Scientist: A proline sits in a target loop, just ahead of a helix carrying a serine and a lysine. It belongs to a colicin E3-like ribonuclease domain-containing protein from Paenibacillus, paired here with a 71-residue minibinder.

The target sequence: MKTSTDWTGIPGSKYPLLMALRPTNMRNKNQRIYRDAQGYYYHKDALHSEVEVYDTRGKHLGVKTPEGDWHPKKGQDKRKTLKGII

The starting binder: SNYYRRYAAYPFIAYSLSEDELEDVIFDIKILLEDNRGATGKKAKRKVRNLRIALKNLKAALAEKKRLAAQ

Backbone model:
């Protein structure tokens, strides 16, 4: 059961999804990029309390909640990429 | 439902954050302030006021952390 809808003001390092991941020195839209053991990339979104997820090549895969669940309505956006950053 | 209001109400909470975390949160607050630029109404004005107070307190904590790191 989820009752919180606003993570504004909480650093990405304290998002449940991101706190177990390795922070990198890279940023997208000023958001620190984190990396999991499989080499996927993650960063939070400042406005929507969401985490953008990318594959090992920087292709956008979808959106997760701060708790780590796939977003029920938002999915892959092929226009989003980390190419040129990673 | 608005976690950032805690920094306005309880400034000491900002001091529990690392320098990197403070910069992260300060960016969030600045983005939200810009997103509410020109917004009208009682609720929006209260939100903007709380964001400004939160930003002031977060910046003070960051400045203190940087001062201590320079010692």

How do they meet?

Colleague: All the structures and binding outcomes here are a model's predictions, with no experimental measurement behind them. The binder's second helix runs across that proline, target P11, and past target K44, A46 and L47. Its N-terminal loop lies along target D6 to I10. Each variant is compared with the working design, meaning the best so far.

Scientist: What happens with N2→L, E21→I and D28→N in the binder?

Colleague: Predicted affinity is far lower. Originally, binder N2 hydrogen-bonds to target D6, while binder E21 and D28 form salt bridges with target K14 and K44. The variant has no reliable placement. Removing acids that face lysines is a plausible cause, but no single swap can be blamed.

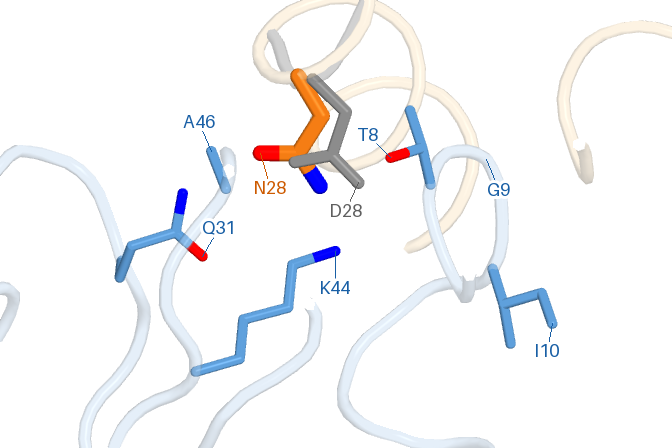
D28→N overlaid on the earlier pose, with the old side chain gray, the new one orange and target residues, including Q31, K44 and A46, blue. The close-ups each come from a single predicted structure, whose polar contacts are dashed; a bond that most other predictions lack is treated as absent in the text.

Scientist: And N2→S, Y3→R and F27→Y?

Colleague: Together they are predicted to be severely damaging. In the working design, binder Y3 rests on target G9 and I10, and binder F27 on target N30. The model cannot settle on a bound arrangement, perhaps because this packing or the bond to target D6 is disturbed.

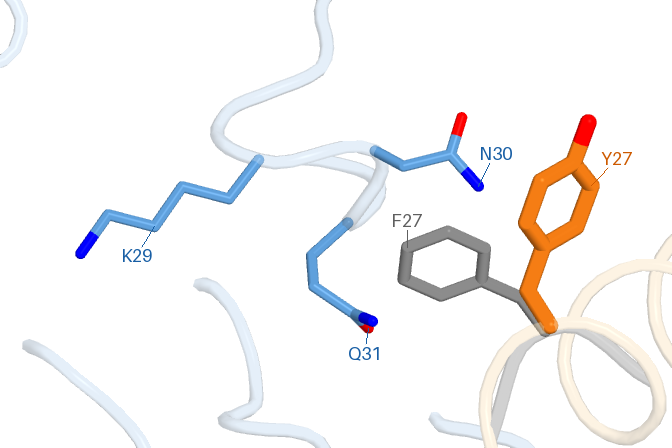
F27→Y superimposed on the earlier pose beside target K29, N30 and Q31.

Scientist: How about D20→N with D28→E?

Colleague: This pair has much lower predicted affinity. Binder D20 pairs with target R27 and R32, and asparagine removes its charge. Glutamate keeps the charge facing target K44 but adds length. Either could matter, and the new contacts are too uncertain to tell.

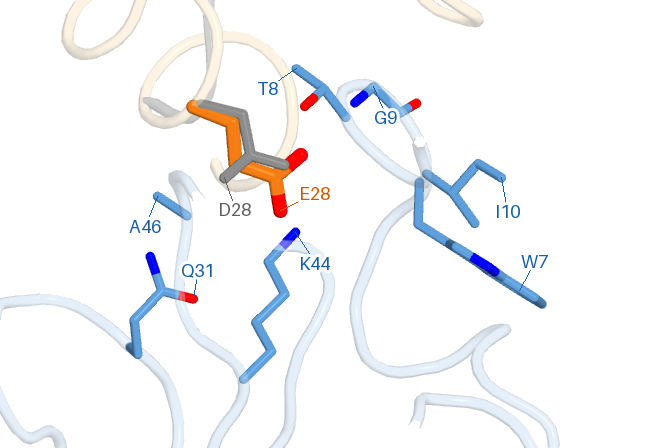
D28→E set on the earlier pose near target Q31, K44 and A46.

Scientist: What does Y4→F do alone?

Colleague: It is predicted to be tolerated, with no clear gain. Binder Y4 lies against target T8 and shares a backbone hydrogen bond with it. Phenylalanine, lacking the hydroxyl, only grazes that threonine, so the contact seems to contribute little. The starting binder remains the working design.

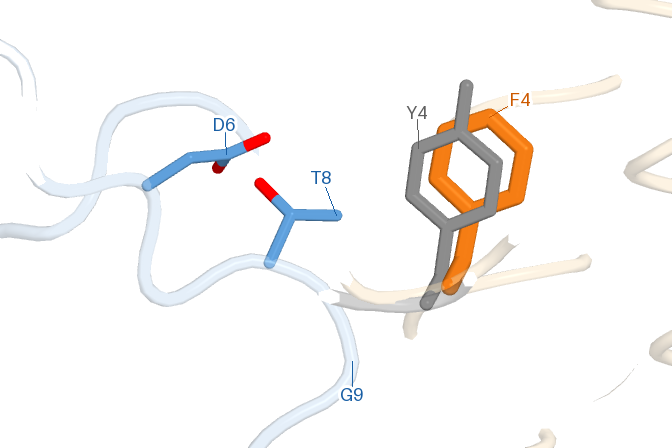
Y4→F beside target D6, T8 and G9.

Scientist: What of S1→E and Y3→D in the same loop?

Colleague: The prediction is that they are highly damaging. Binder S1 only brushes target D6, while binder Y3 covers target G9 and I10. No dependable pose emerges. The new acids may repel that target aspartate, or the lost ring may matter.

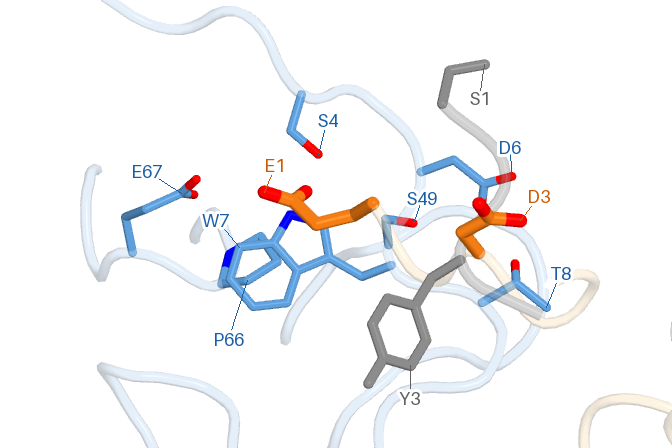
S1→E and Y3→D overlaid on the earlier pose near target S4, D6, W7 and T8.

Scientist: Suppose we combine E21→Q and L32→R.

Colleague: Predicted affinity drops sharply. Glutamine cannot keep binder E21's salt bridge to target K14, and arginine puts a long, charged chain where binder L32 meets target T8. With the variant's position unresolved, their effects cannot be separated.

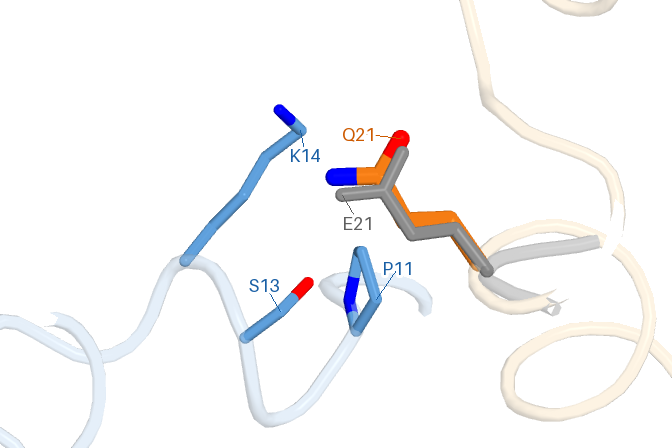
E21→Q placed on the earlier pose with target P11, S13 and K14.

Scientist: How does L17→W fare?

Colleague: It is predicted to be advantageous. Binder L17, in the loop before the second helix, hardly reaches target P11 and K14. Tryptophan lies against both, and its broad face probably suits the proline ring and the lysine's hydrocarbon stem. W17 joins the working design.

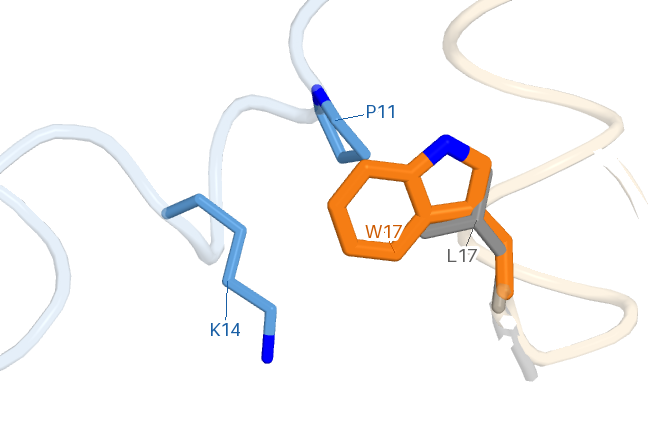
L17→W next to target P11 and K14.

Scientist: What about R6→K with E21→A?

Colleague: That variant's predicted affinity is far lower, and it has no trustworthy pose. Binder R6 has no lasting target contact, whereas binder E21 rests on target P11, hydrogen-bonds to S13 and pairs with K14. Shortening the glutamate is the likelier cause, though it is not isolated.

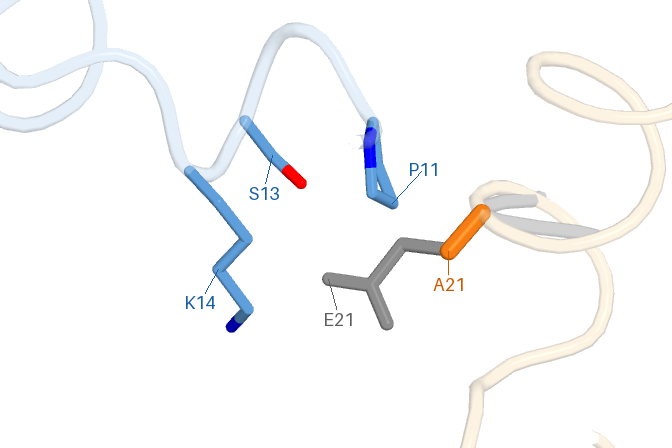
E21→A superimposed on the earlier pose by target P11, S13 and K14.

Scientist: And Y4→F, V25→P and F27→W together?

Colleague: They are predicted to be very damaging. Binder F4 packs against target T8 and G9, and binder W27 still meets target N30. But binder V25's fit against target G9, I10 and P11 dwindles to a glancing touch, and binder D20 loses its bridge to target R27. Proline may distort the helix, although the other swaps could contribute.

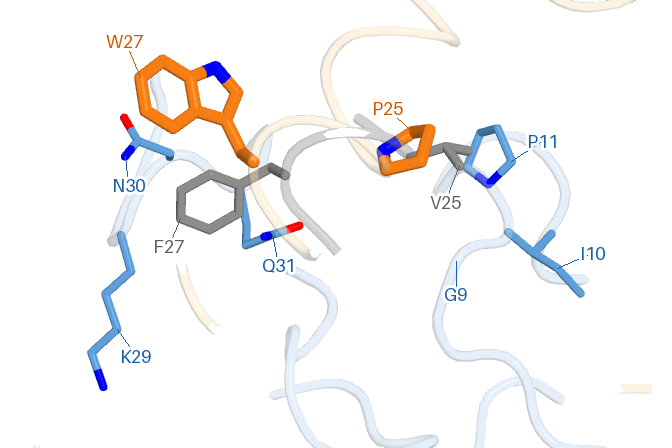
V25→P and F27→W with target G9, I10, P11 and N30.

Scientist: What comes of L32→Q?

Colleague: Predicted affinity is about unchanged. The leucine leans on target T8, while glutamine lies against target L47 and hydrogen-bonds to the backbone of A46 and L47. Elsewhere, binder D28 trades a bond to target G9 for one to Q31. Gains and losses seem to balance, and the working design keeps leucine.

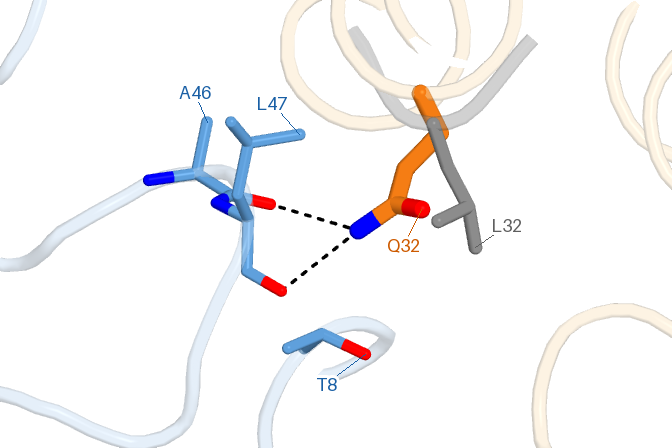
L32→Q among target T8, A46 and L47.

Scientist: Take Y4→H, W17→I and V25→W.

Colleague: A large loss of affinity is predicted, with no convincing bound pose. Binder Y4 only skims target T8 by now, but binder W17 and V25 both sit against target P11. Isoleucine may cover too little at 17, and tryptophan may crowd the target loop at 25.

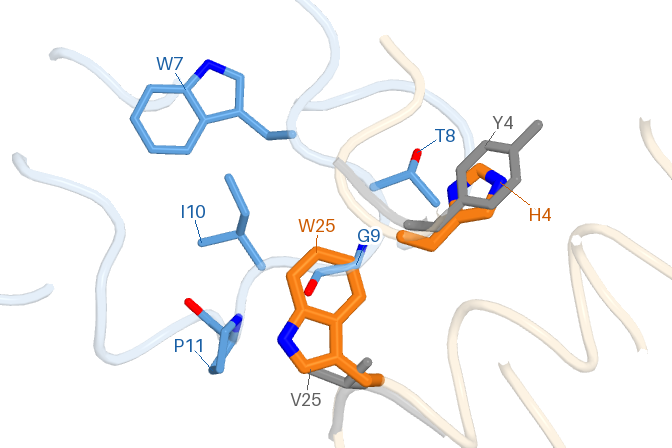
V25→W and Y4→H laid over the earlier pose along target W7 to P11.

Scientist: What if L32→Q comes with D35→H?

Colleague: Predicted affinity is higher, and both swaps enter the working design. Binder Q32 leaves the leucine's contact with target T8 to meet target L47 and bond to its backbone. Binder H35 touches that same leucine, as the aspartate did. Since the glutamine alone makes little difference, histidine appears to tip the balance, at least in its company. A mostly neutral ring may suit this greasy neighbour better than an acid.

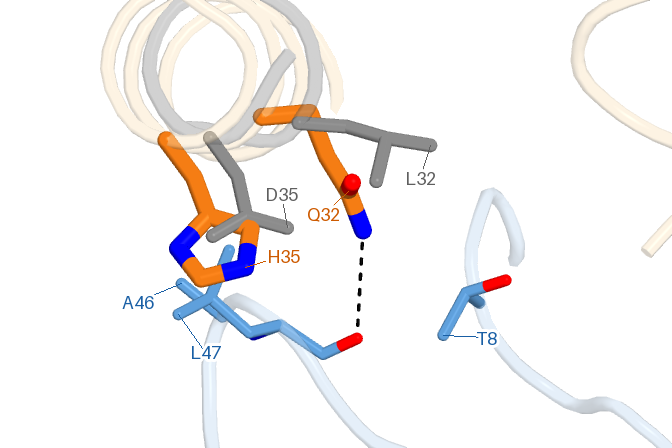
L32→Q and D35→H near target T8, A46 and L47.

Scientist: And D28→L by itself?

Colleague: This swap is predicted to be severely damaging. Binder D28 hydrogen-bonds to target Q31, pairs with K44 and rests on A46. With leucine, the binder cannot be placed reliably. A branched hydrocarbon probably leaves the target's amide and amine without a polar partner.

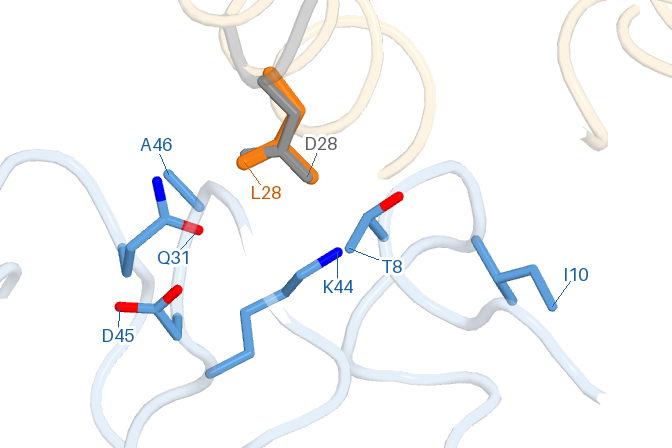
D28→L set on the earlier pose beside target Q31, K44 and A46.

Scientist: How do the binder swaps P11→V, F27→V and D28→S do?

Colleague: The trio is predicted to be advantageous and is carried forward. Binder S28 replaces the salt bridge to target K44 with a hydrogen bond and keeps the contacts with Q31 and A46. Binder V27 meets target N30, as phenylalanine did. Binder position 11, in the first helix, has no steady contact before or after, but its neighbour Y10 now lies on target G9 and bonds to its backbone. Removing the proline may let that helix settle, though the credit belongs to the set.

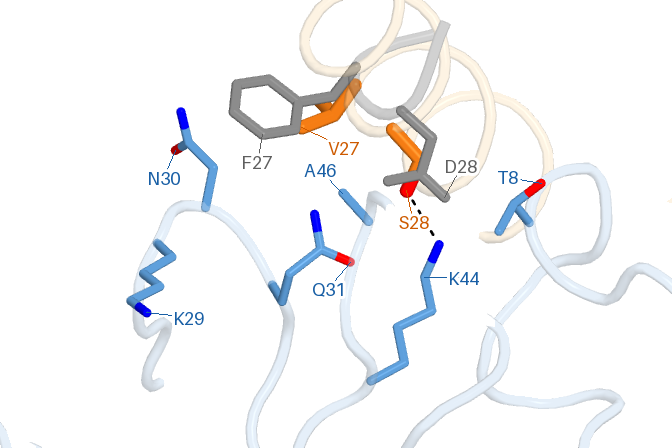
D28→S and F27→V with target N30, Q31, K44 and A46.

Scientist: What does W17→L do in this setting?

Colleague: Predicted affinity is lower, so tryptophan stays. It spans target I10 and P11, whereas leucine reaches only the proline. Binder Y10 and S28 also lose their bonds to target G9 and Q31. This supports the idea that the spot favors a broad ring.

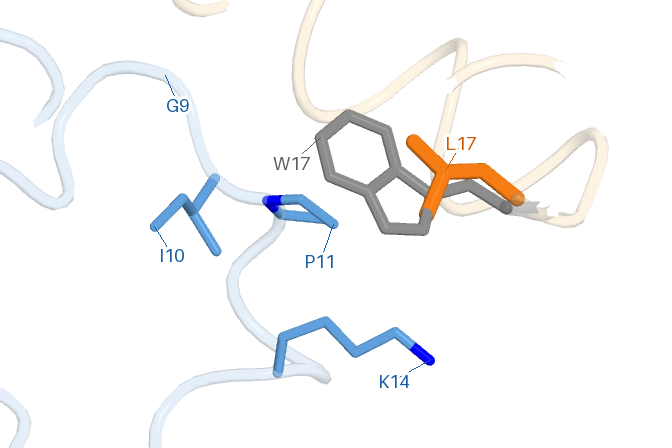
W17→L near target G9, I10, P11 and K14.

Scientist: How about H35→Y?

Colleague: Tyrosine is predicted to be tolerated, without improving on histidine. Both rings lie against target L47, suggesting that packing matters more here than histidine's particular chemistry. The working design retains H35.

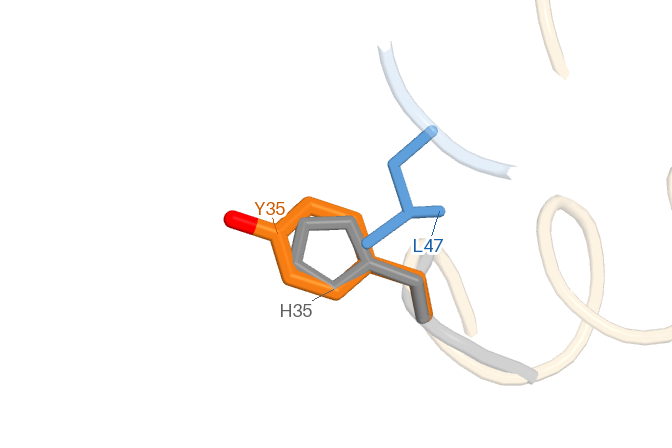
H35→Y beside target L47.

Scientist: And N2→A, E21→K and S28→D?

Colleague: They give much lower predicted affinity and no credible pose. Binder N2 no longer has a steady contact, and aspartate at 28 suits earlier designs. Suspicion therefore falls on binder K21, which would face target K14 with a like charge in place of a salt bridge, but that remains an inference.

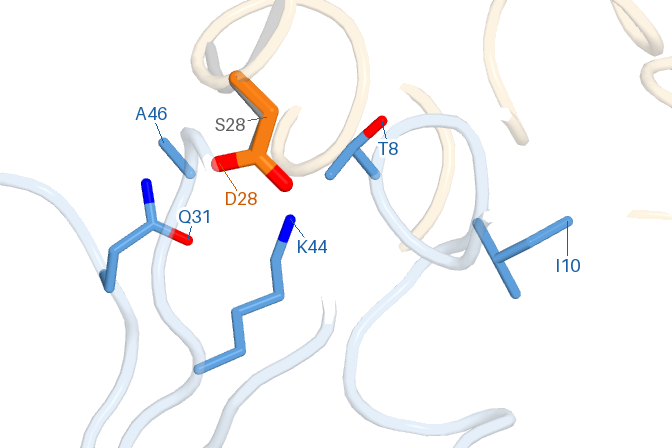
S28→D overlaid on the earlier pose near target Q31, K44 and A46.

Scientist: Which design comes out best overall?

Colleague: The one carrying P11→V, L17→W, F27→V, D28→S, L32→Q and D35→H. Its predicted affinity is far higher than the starting binder's, and its interface is modelled with confidence.

Its sequence: SNYYRRYAAYVFIAYSWSEDELEDVIVSIKIQLEHNRGATGKKAKRKVRNLRIALKNLKAALAEKKRLAAQ

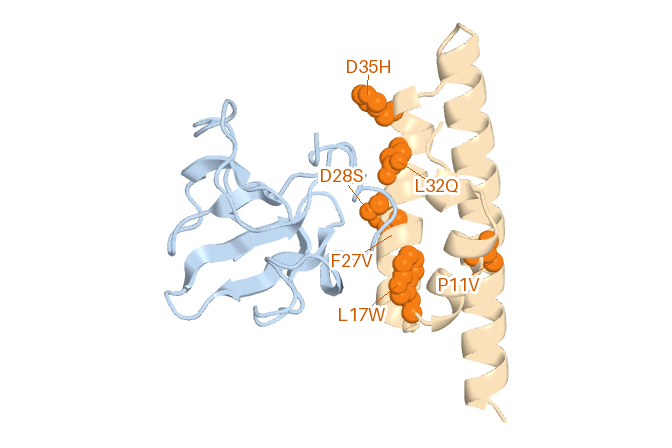
The whole final complex, with the target pale blue, the binder pale orange and side chains that differ from the start as orange spheres.

Scientist: So what does this target want from a binder?

Colleague: The predictions favor close cover of the target loop from G9 to P11, using a broad aromatic at binder 17, a compact valine at 25 and tyrosine at 10. They also favor acids facing the target's lysines, with binder E21 toward K14 and binder D24 toward K44. Every replacement of E21 fares badly, though always alongside other swaps, and D24 is never varied.

Binder 28 appears to need a small polar side chain, serine or aspartate, for target Q31 and K44, while valine suffices at binder 27. Around target A46 and L47, the favored arrangement is binder I31 and Q32 with a histidine or tyrosine ring at 35.

The predictions argue against leucine at binder 28 and against shrinking W17. Less directly, they warn against removing or reversing the charge at 21, putting proline or great bulk at 25, and introducing a charge at 3.